# Reading a nanobody interface on a Psychrobacter adhesin

Our starting design is a nanobody modelled against a surface-adhesin E family protein from Psychrobacter. Its CDR3 loop lies across the target's strands, CDR1 and CDR2 meet neighbouring loops, and part of the framework rests on another loop. Every structure here is computed, and every effect on binding comes from calculation rather than experiment.

Target sequence: MTRLLVFSLVLCSAQAYAAKWVQLADDDDSSFYIDIDSVRSISPYLVGSSSTDRYLSVFSRIDFNDGARLSSGEAYTHTIQYNYINCDMGSYFVKSFRMYNNREVVASDDYTIEDESEFKIAYPTTPPDDIIKTICV

Starting nanobody: EVKLVESGGGLVQPGGSLRLSCAASGSIYSLYKMGWYRQTPGKQRDLVADISIRGSTKYGDSVKGRFTISRDNTKNTVYLQMNSLKPEDTAVYYCYGSFLGLQIYWGQGTQVTVSS

Predicted complex (target, then binder):
């Protein structure tokens, strides 16, 4: 499995200097964005797939209008996710995330993917569905 | 591991009421949104209602005025009060919880059947 190679390639691509956050949705409590300049094609091999499906990666961001709190009580203001998208199946996998209190990372995780069965369906009106409708044209 | 456990489904006559509950466990992070989707055979899941940890609510058009969502943050539990039930409300009802907007967790589903 070549999961580490994907991170290296994404980091090189992220040398584009500024994110271009485009708002896809909001509600009373939060606003949801993607970095439209971060959209990249990724190889099905990276997700353990032999299909001809079109896979993309993209960064997303959620701002919490009045902040939010972990169950520990610790505050955070926004989150950034790195996502894999299967455009043909309408499915997604959150590869990693960072939670921020302003500029401080307060939590993060990275997930290992073994194969495409770990992708989740992007149901209508959920944020991953909004991503798919935007970038999978 | 986050687990969502639904209860309260069943068979009810048109015009009747049901109350669904869904309890979340296993998360070290607050579930910012909790709610309910429903699915009928051959269709995609559709939003019924959701509620943020701050109490902001959203309803599907077909259930507005009949259904009421609420949550108890101390129990990590969301409730759906379903009044004036119609045959069209027959579906499997799935609890969901969201952390980070894209980290979405689903319950196993509970059947609601509205039939005379």
């Amino acid at each position: 499995m070549t999961r580490l190679l994907v991170f290296s390639l994404v980091l090189c691509s992220a040398q584009a200097y500024a994110a271009k956050w485009v708002q896809l949705a909001d509600d009373d409590d939060s606003s949801f964005y993607i970095d439209i300049d971060s959209v990249r094609s990724i190889s099905p091999y990276l997700v353990g797939s032999s299909s001809t499906d079109r896979y993309l990666s993209v960064f997303s961001r959620i701002d919490f209008n009045d902040g939010a709190r972990l169950s520990s009580g610790e505050a955070y203001t926004h989150t950034i996710q790195y996502n894999y998208i299967n455009c043909d199946m309408g499915s997604y996998f959150v590869k990693s995330f960072r939670m921020y209190n302003n500029r401080e990372v307060v939590a993060s995780d990275d997930y290992t993917i073994e194969d495409e069965s770990e992708f989740k369906i992007a149901y209508p009106t959920t944020p991953p569905d909004d991503i798919i409708k935007t970038i999978c044209v | 591991e986050v687990k969502l456990v639904e209860s309260g489904g069943g068979l009810v006559q048109p015009g009747g009421s049901l109350r669904l509950s869904c309890a979340a466990s296993g998360s070290i992070y607050s579930l910012y949104k909790m709610g309910w989707y429903r699915q009928t055979p051959g269709k995609q899941r559709d939003l019924v209602a959701d509620i943020s940890i701050r109490g902001s609510t959203k309803y599907g058009d077909s259930v507005k005025g009949r259904f009421t969502i609420s949550r108890d943050n101390t129990k990590n539990t969301v409730y759906l009060q379903m009044n004036s039930l119609k045959p069209e409300d027959t579906a499997v009802y799935y609890c969901y919880g969201s952390f980070l907007g894209l980290q979405i967790y689903w319950g196993q589903g509970t059947q609601v059947t509205v039939s005379s």

Numbering runs sequentially along each chain, with no antibody scheme. Each variant is built on the running best and compared with it.

## CDR3 and CDR1 along the strands

The binder's Leu100 packs against target Thr79, Phe97 and Met99. If you tried Leu100 to Asn, what would you anticipate? Predicted binding improves, and this variant becomes the running best. Asn100 keeps only the Thr79 contact, while the binder's Gln103 picks up Phe97. A small polar side chain may suit this spot better than a hydrophobic one, though the contacts alone do not explain the gain.

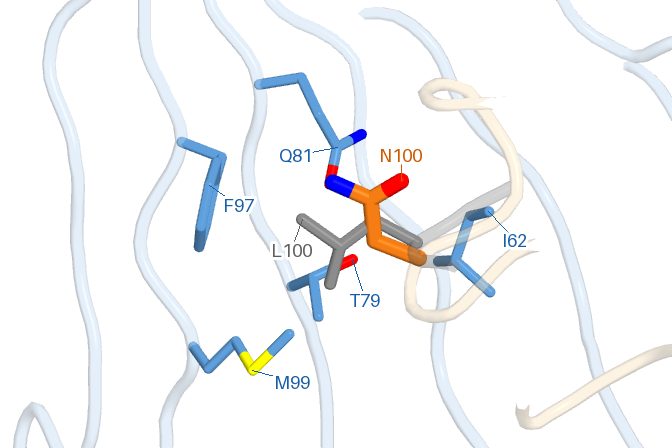
Leu100 to Asn near target Thr79, Gln81, Phe97 and Met99, with the old side chain gray, the new one orange and target residues blue. Dashes in these pictures mark polar contacts in a single prediction; the description keeps to bonds found in a majority of the models.

In CDR1, Ile28 only grazes target Ser71. Does Ile28 to Tyr leave binding intact? Yes, it is predicted to be essentially untouched, and Ile28 stays. Tyr28 hydrogen-bonds to Ser71 through its backbone, so the ring probably adds little.

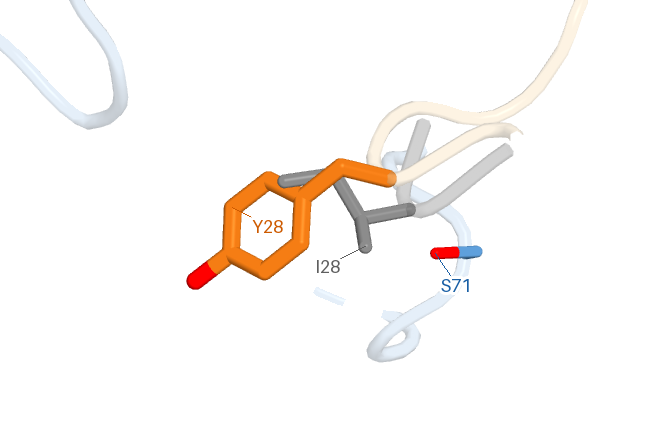
Ile28 to Tyr beside target Ser71.

The binder's Tyr29 packs on target Leu70, Phe97 and Met99, while its Gly101 brushes Ile62, Pro127 and Pro128. Would Tyr29 to Ser together with Gly101 to Ser improve, impair or maintain binding? The prediction is that it holds, and neither replacement is kept. Ser29 retains Leu70 and hydrogen-bonds to target Tyr76, and Ser101 meets target Phe32 and Pro127. These contacts may offset the lost ring, but the two effects cannot be separated.

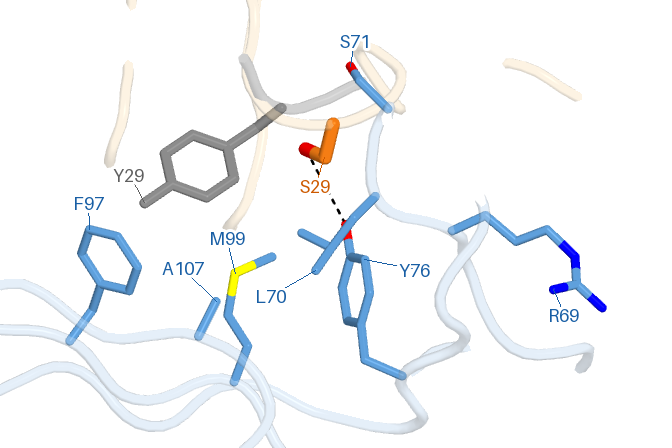
Tyr29 to Ser, with target Leu70, Tyr76, Phe97 and Met99.

The binder's Ser52 hydrogen-bonds to target Asp29, and its Asn100 rests on Thr79. What would you expect from Ser52 to Thr combined with Asn100 to Tyr? A decline in predicted binding, so both are dropped. Thr52 keeps serine's contacts. Tyr100 spreads over target Leu70, Thr79, Phe97 and Met99, and the binder's Tyr29 loses the last two. The rings may be competing, although a paired change cannot settle that.

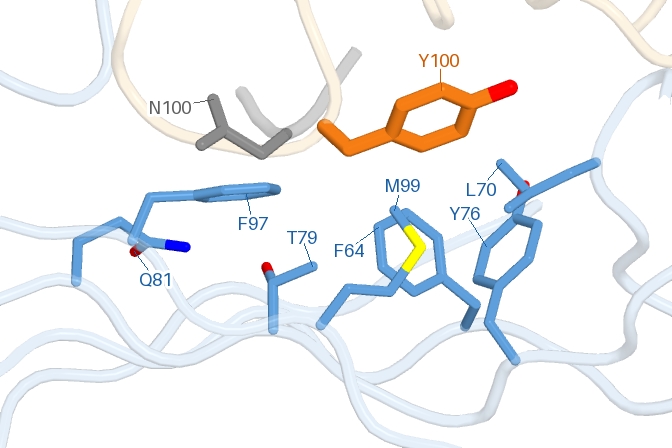
Asn100 to Tyr among target Leu70, Thr79, Phe97 and Met99.

## The pocket around position 102

The binder's Leu102 nestles among target Phe32, Gln81, Tyr92, Val94 and Pro128, with a backbone hydrogen bond to Tyr92. Does binding survive Leu102 to Glu intact? No, the model has it weakening, and Leu102 stays. Glu102 hydrogen-bonds to target Ser60 and Gln81 but leaves Tyr92, Val94 and Pro128. Those bonds probably cannot repay the cost of burying a charge in a largely hydrophobic pocket.

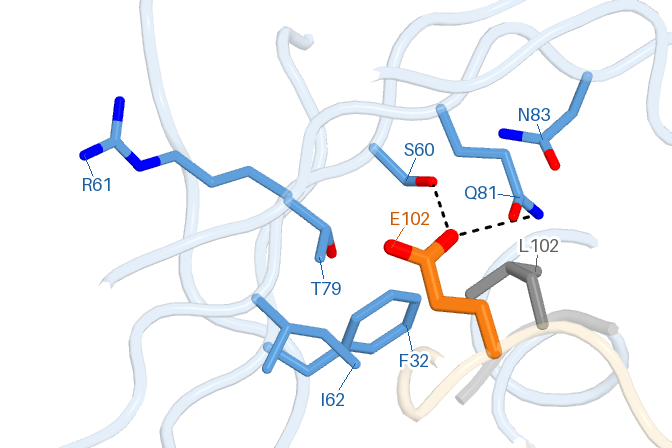
Leu102 to Glu, with target Phe32, Ser60, Ile62 and Gln81.

In the same pocket, would Leu102 to Tyr help, hurt or make no difference? It is predicted to hurt, and is set aside. Tyrosine reaches further, touching target Ile62, Pro127 and Ile131 and hydrogen-bonding to Asn83, but the backbone bond to Tyr92 disappears. Leucine's shape seems to fit better despite touching less.

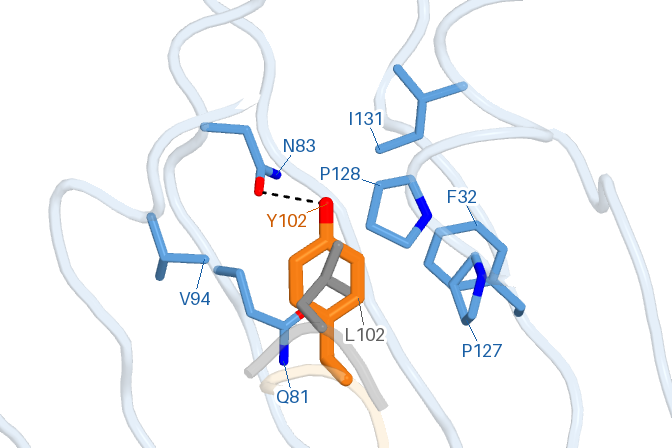
Leu102 to Tyr, with target Phe32, Asn83, Pro127 and Ile131.

## The target's loops and the neighbouring strands

The binder's Ser30 hydrogen-bonds to the backbone of target Arg69, and its Arg54 forms a salt bridge with Asp66. If you tried Ser30 to Gly with Arg54 to Lys, what would follow? A predicted improvement, and both enter the running best. The backbones of Gly30 and the binder's Ser27 now bond to target Ser71, while Lys54 trades the salt bridge for bonds to the backbone of target Asp66 and Gly67. Glycine's flexibility may help CDR1 settle, but neither replacement can claim the credit alone.

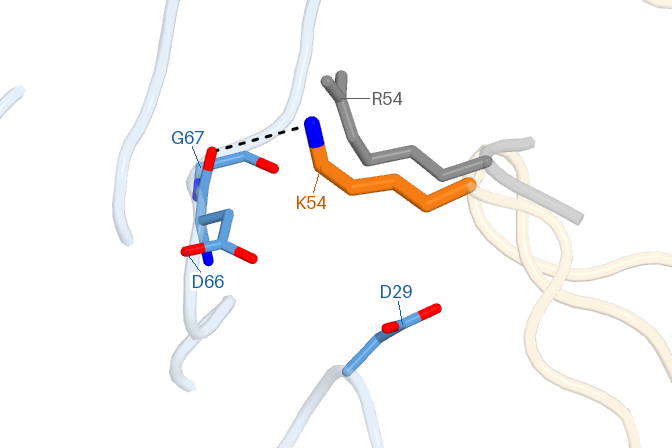
Arg54 to Lys beside target Asp29, Asp66 and Gly67.

The binder's Asn100 now touches target Thr79 and Gln81. Does Asn100 to Tyr, made alone, leave binding intact? No, computed binding falls, and Asn100 remains. The ring contacts Thr79 and Phe97, while the binder's Tyr29 loses target Met99, and its Ser27 and Ile28 lose their backbone bonds to Ser71. This suggests that a ring here disturbs CDR1.

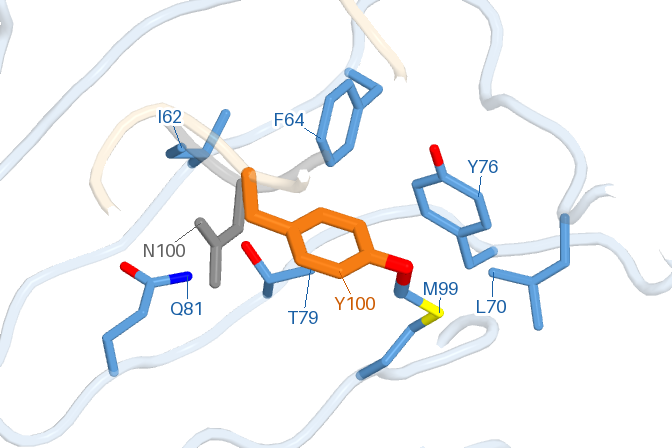
Asn100 to Tyr, with target Thr79, Gln81 and Met99.

The binder's Lys54 lies against target Asp29 and Asp66 and bonds to the backbone of Asp66 and Gly67. Is Lys54 to Gly likely to improve, impair or maintain binding? It should maintain it, by the prediction, and Lys54 is retained. Gly54 scarcely reaches Asp29, though the binder's Ile53 now meets Gly67. Lysine's bonds seem dispensable, perhaps because water competes for them at the edge of the interface.

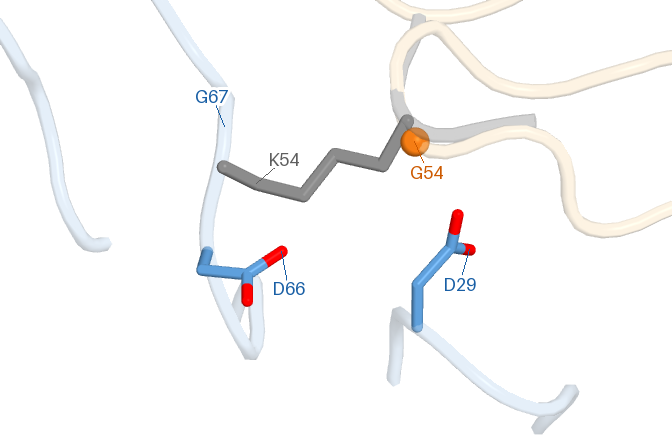
Lys54 to Gly beside target Asp29, Asp66 and Gly67.

## CDR3 over the central strands

The binder's Gln103 packs on target Val94 and Phe97 and hydrogen-bonds to Tyr111. What do you anticipate from Gln103 to Asn? Stronger predicted binding, which makes this the running best. Asn103 touches only Val94, but the binder's Asn100 gains a hydrogen bond to target Gln81. The shorter side chain may let the loop seat better.

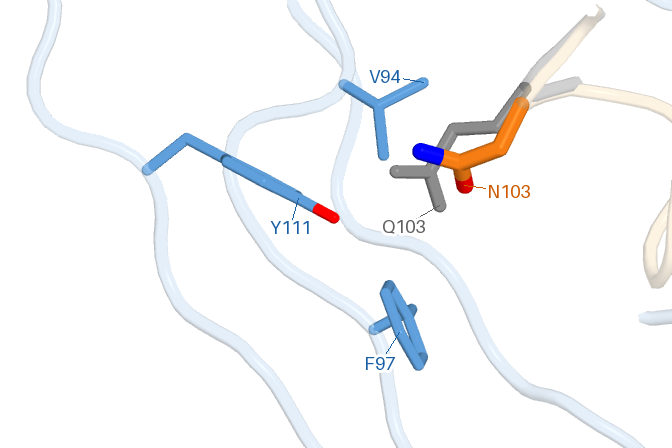
Gln103 to Asn, with target Val94, Phe97 and Tyr111.

So Asn100 now packs on target Thr79 and Gln81 and bonds to the latter. Is binding preserved by Asn100 to Val? No, it is predicted to drop sharply, and valine is discarded. Val100 touches the same residues but can bond to Gln81 only through its backbone, and CDR1 again loses contacts with target Ser71 and Met99. Valine is small, so polarity or shape probably matters as well as size.

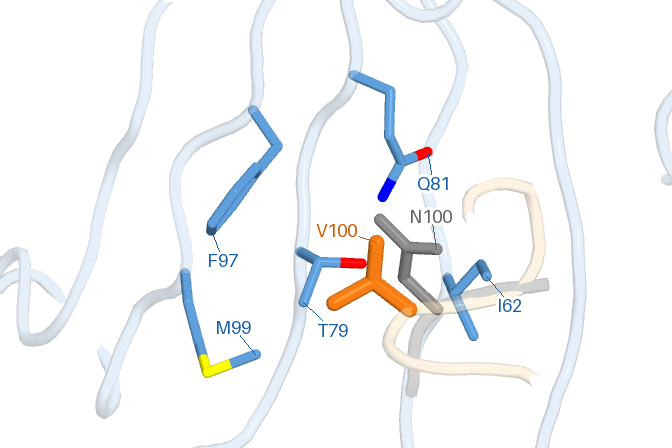
Asn100 to Val near target Thr79 and Gln81.

The binder's Asn103 rests on target Val94 alone. Would Asn103 to Tyr raise, lower or maintain affinity? The model lowers it greatly, so Asn103 stays. Tyr103 adds packing on target Tyr111, but the bond from Asn100 to target Gln81 vanishes. As with glutamine, reaching Tyr111 may come at the expense of the loop's fit.

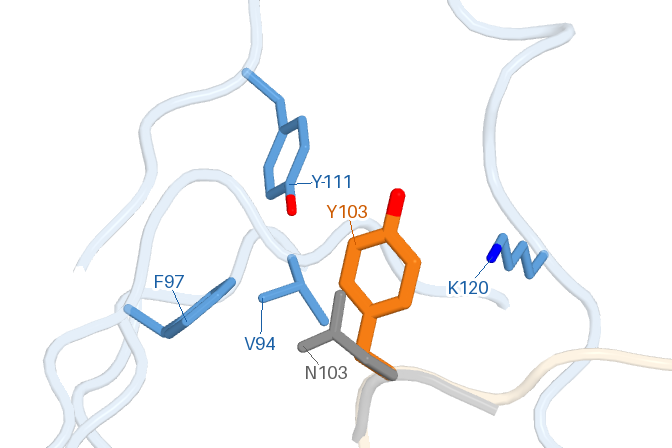
Asn103 to Tyr, with target Val94 and Tyr111.

The binder's Ile28 makes a backbone-to-backbone bond with target Ser71, and its Phe99 packs on Phe97 and Met99. What would Ile28 to Leu plus Phe99 to Leu do? Predicted binding declines, and neither is carried forward. Leu28 has no lasting contact, Leu99 keeps only Phe97, and Asn100 loses its bond to target Gln81. Either replacement could be responsible.

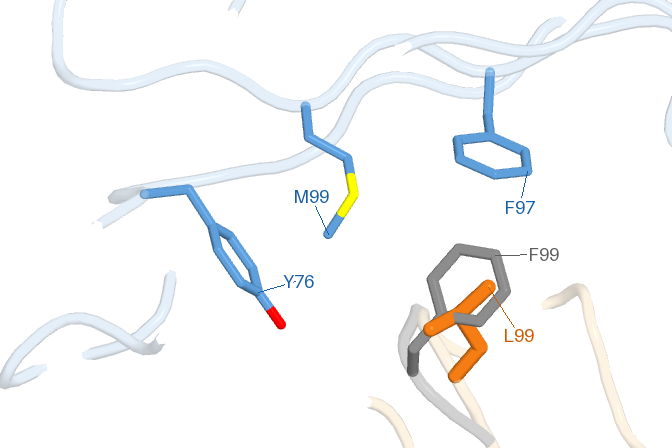
Phe99 to Leu, with target Phe97 and Met99.

With that same phenylalanine on target Phe97 and Met99, does Phe99 to Tyr leave binding intact? No, the predicted loss is large, and Phe99 stays. Tyr99 keeps both partners, yet the binder's Ile28 and Asn100 lose their bonds to target Ser71 and Gln81. The added hydroxyl may be hard to accommodate, shifting both loops.

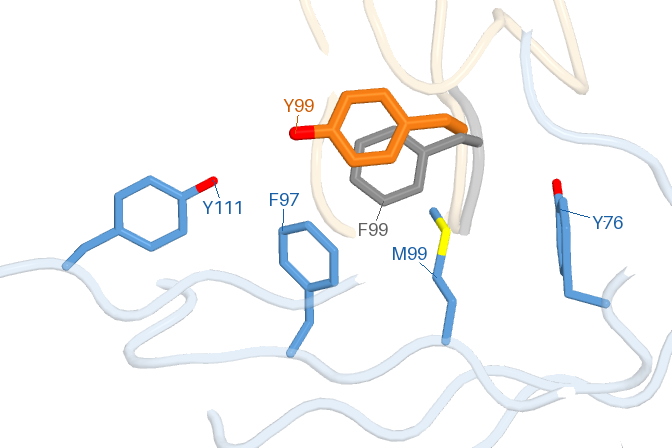
Phe99 to Tyr, with target Tyr76, Phe97 and Met99.

## The pocket, the strands and CDR1

In the running best, Leu102 holds its pocket contacts and also touches target Asn83. Would Leu102 to Tyr improve, impair or maintain binding in this setting? It is again predicted to impair it, and leucine remains. Tyr102 keeps the backbone bond to target Tyr92 and bonds to the backbone of Arg61, but stops packing on Asn83, Tyr92 and Val94. Since the Tyr92 bond survives this time, shape is the likelier common explanation.

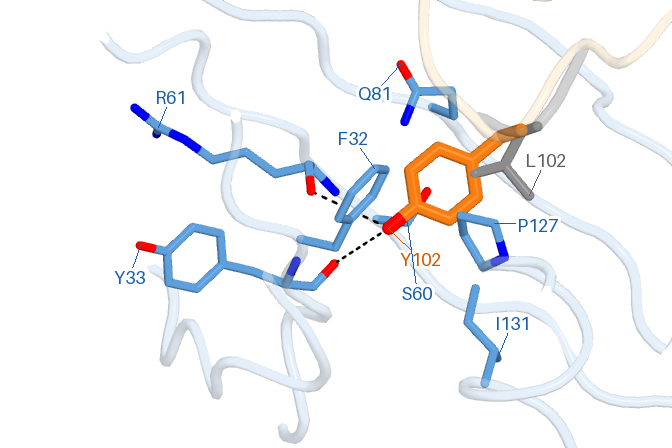
Leu102 to Tyr, with target Phe32, Ser60, Arg61 and Gln81.

Return to Asn100, set against target Thr79 and bonded to Gln81. If you tried Asn100 to Phe, what would you expect? A steep fall in predicted binding, so it is not kept. Phe100 gains target Phe97 but cannot make the side-chain bond to Gln81. Ser27, Ile28 and Tyr29 in CDR1 lose the same contacts as with tyrosine, which again suggests crowding.

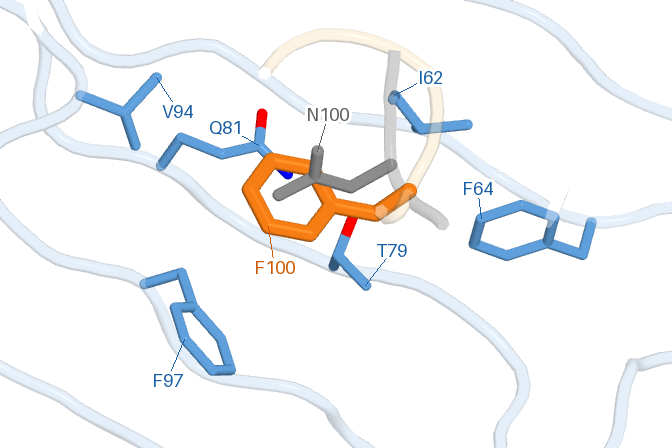
Asn100 to Phe, with target Thr79, Gln81 and Phe97.

The binder's Tyr32 packs on target Asp29, Ser30 and Phe64 and hydrogen-bonds to that serine. Does Tyr32 to Asn leave binding intact? Yes, the prediction barely moves, and the running best keeps Tyr32. Asn32 still touches Phe64 and finds a hydrogen bond to target Tyr76, which may compensate for the missing ring.

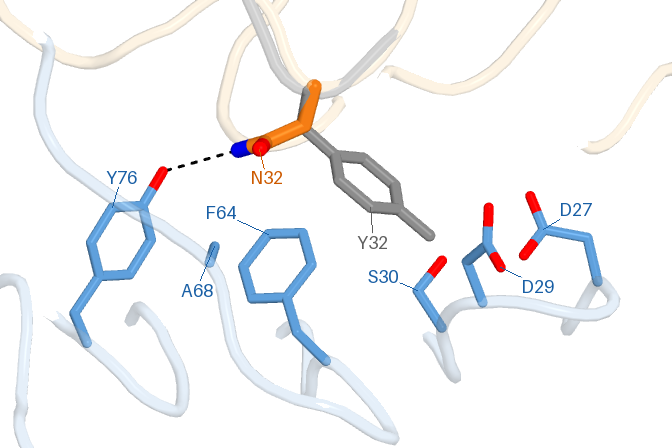
Tyr32 to Asn, with target Asp29, Ser30, Phe64 and Tyr76.

Given the hold of Asn100 on target Thr79 and Gln81, would Asn100 to Ile improve, impair or maintain binding? The model shows severe impairment, and Asn100 stays. Ile100 extends to target Phe97 and Met99, but the Gln81 bond goes and CDR1 loses the same contacts with Ser71 and Met99. Extra hydrophobic contact here apparently costs more than it returns.

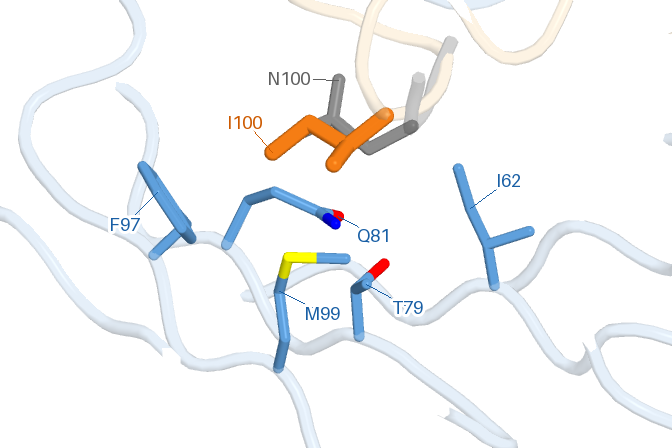
Asn100 to Ile, with target Thr79, Gln81, Phe97 and Met99.

## What this target wants from a binder

The best design overall carries Ser30 to Gly, Arg54 to Lys, Leu100 to Asn and Gln103 to Asn. It is predicted to bind far better than the start, with a confidently modelled interface.

Final nanobody: EVKLVESGGGLVQPGGSLRLSCAASGSIYGLYKMGWYRQTPGKQRDLVADISIKGSTKYGDSVKGRFTISRDNTKNTVYLQMNSLKPEDTAVYYCYGSFNGLNIYWGQGTQVTVSS

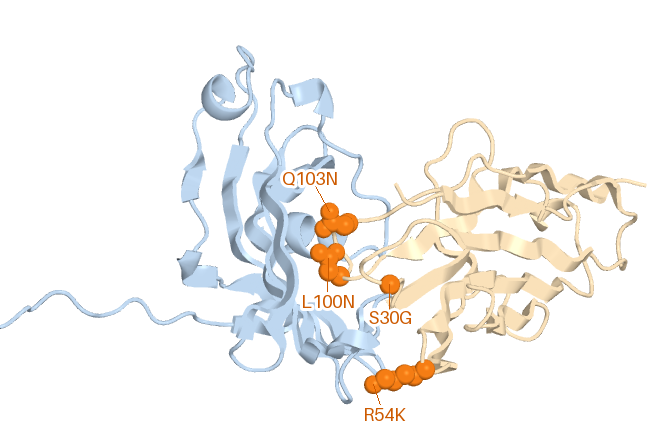
The final complex, with the target pale blue, the binder pale orange and the side chains that differ from the start as orange spheres.

The predictions favor a closely fitted CDR3. That means phenylalanine at 99 against target Phe97 and Met99, a small polar asparagine at 100 beside Thr79 and Gln81, leucine at 102 in the pocket by Phe32, Tyr92 and Val94, and a short asparagine at 103.

They also favor a CDR1 whose backbone bonds to target Ser71, and the pairing of Gly30 with Lys54, although binder positions 28, 32 and 54 each tolerate a very different side chain. The binder's Lys33 forms a salt bridge with target Asp27, and its framework Tyr37, Gln44, Arg45 and Trp106 cover the target loop from Tyr123 to Thr126, but none of these was varied.

The replacements to avoid, by these predictions, are hydrophobic or aromatic side chains at 100, glutamate at 102, and tyrosine at 99, 102 or 103. On this target, a side chain that touches more often fares worse than one that leaves its neighbours' contacts in place.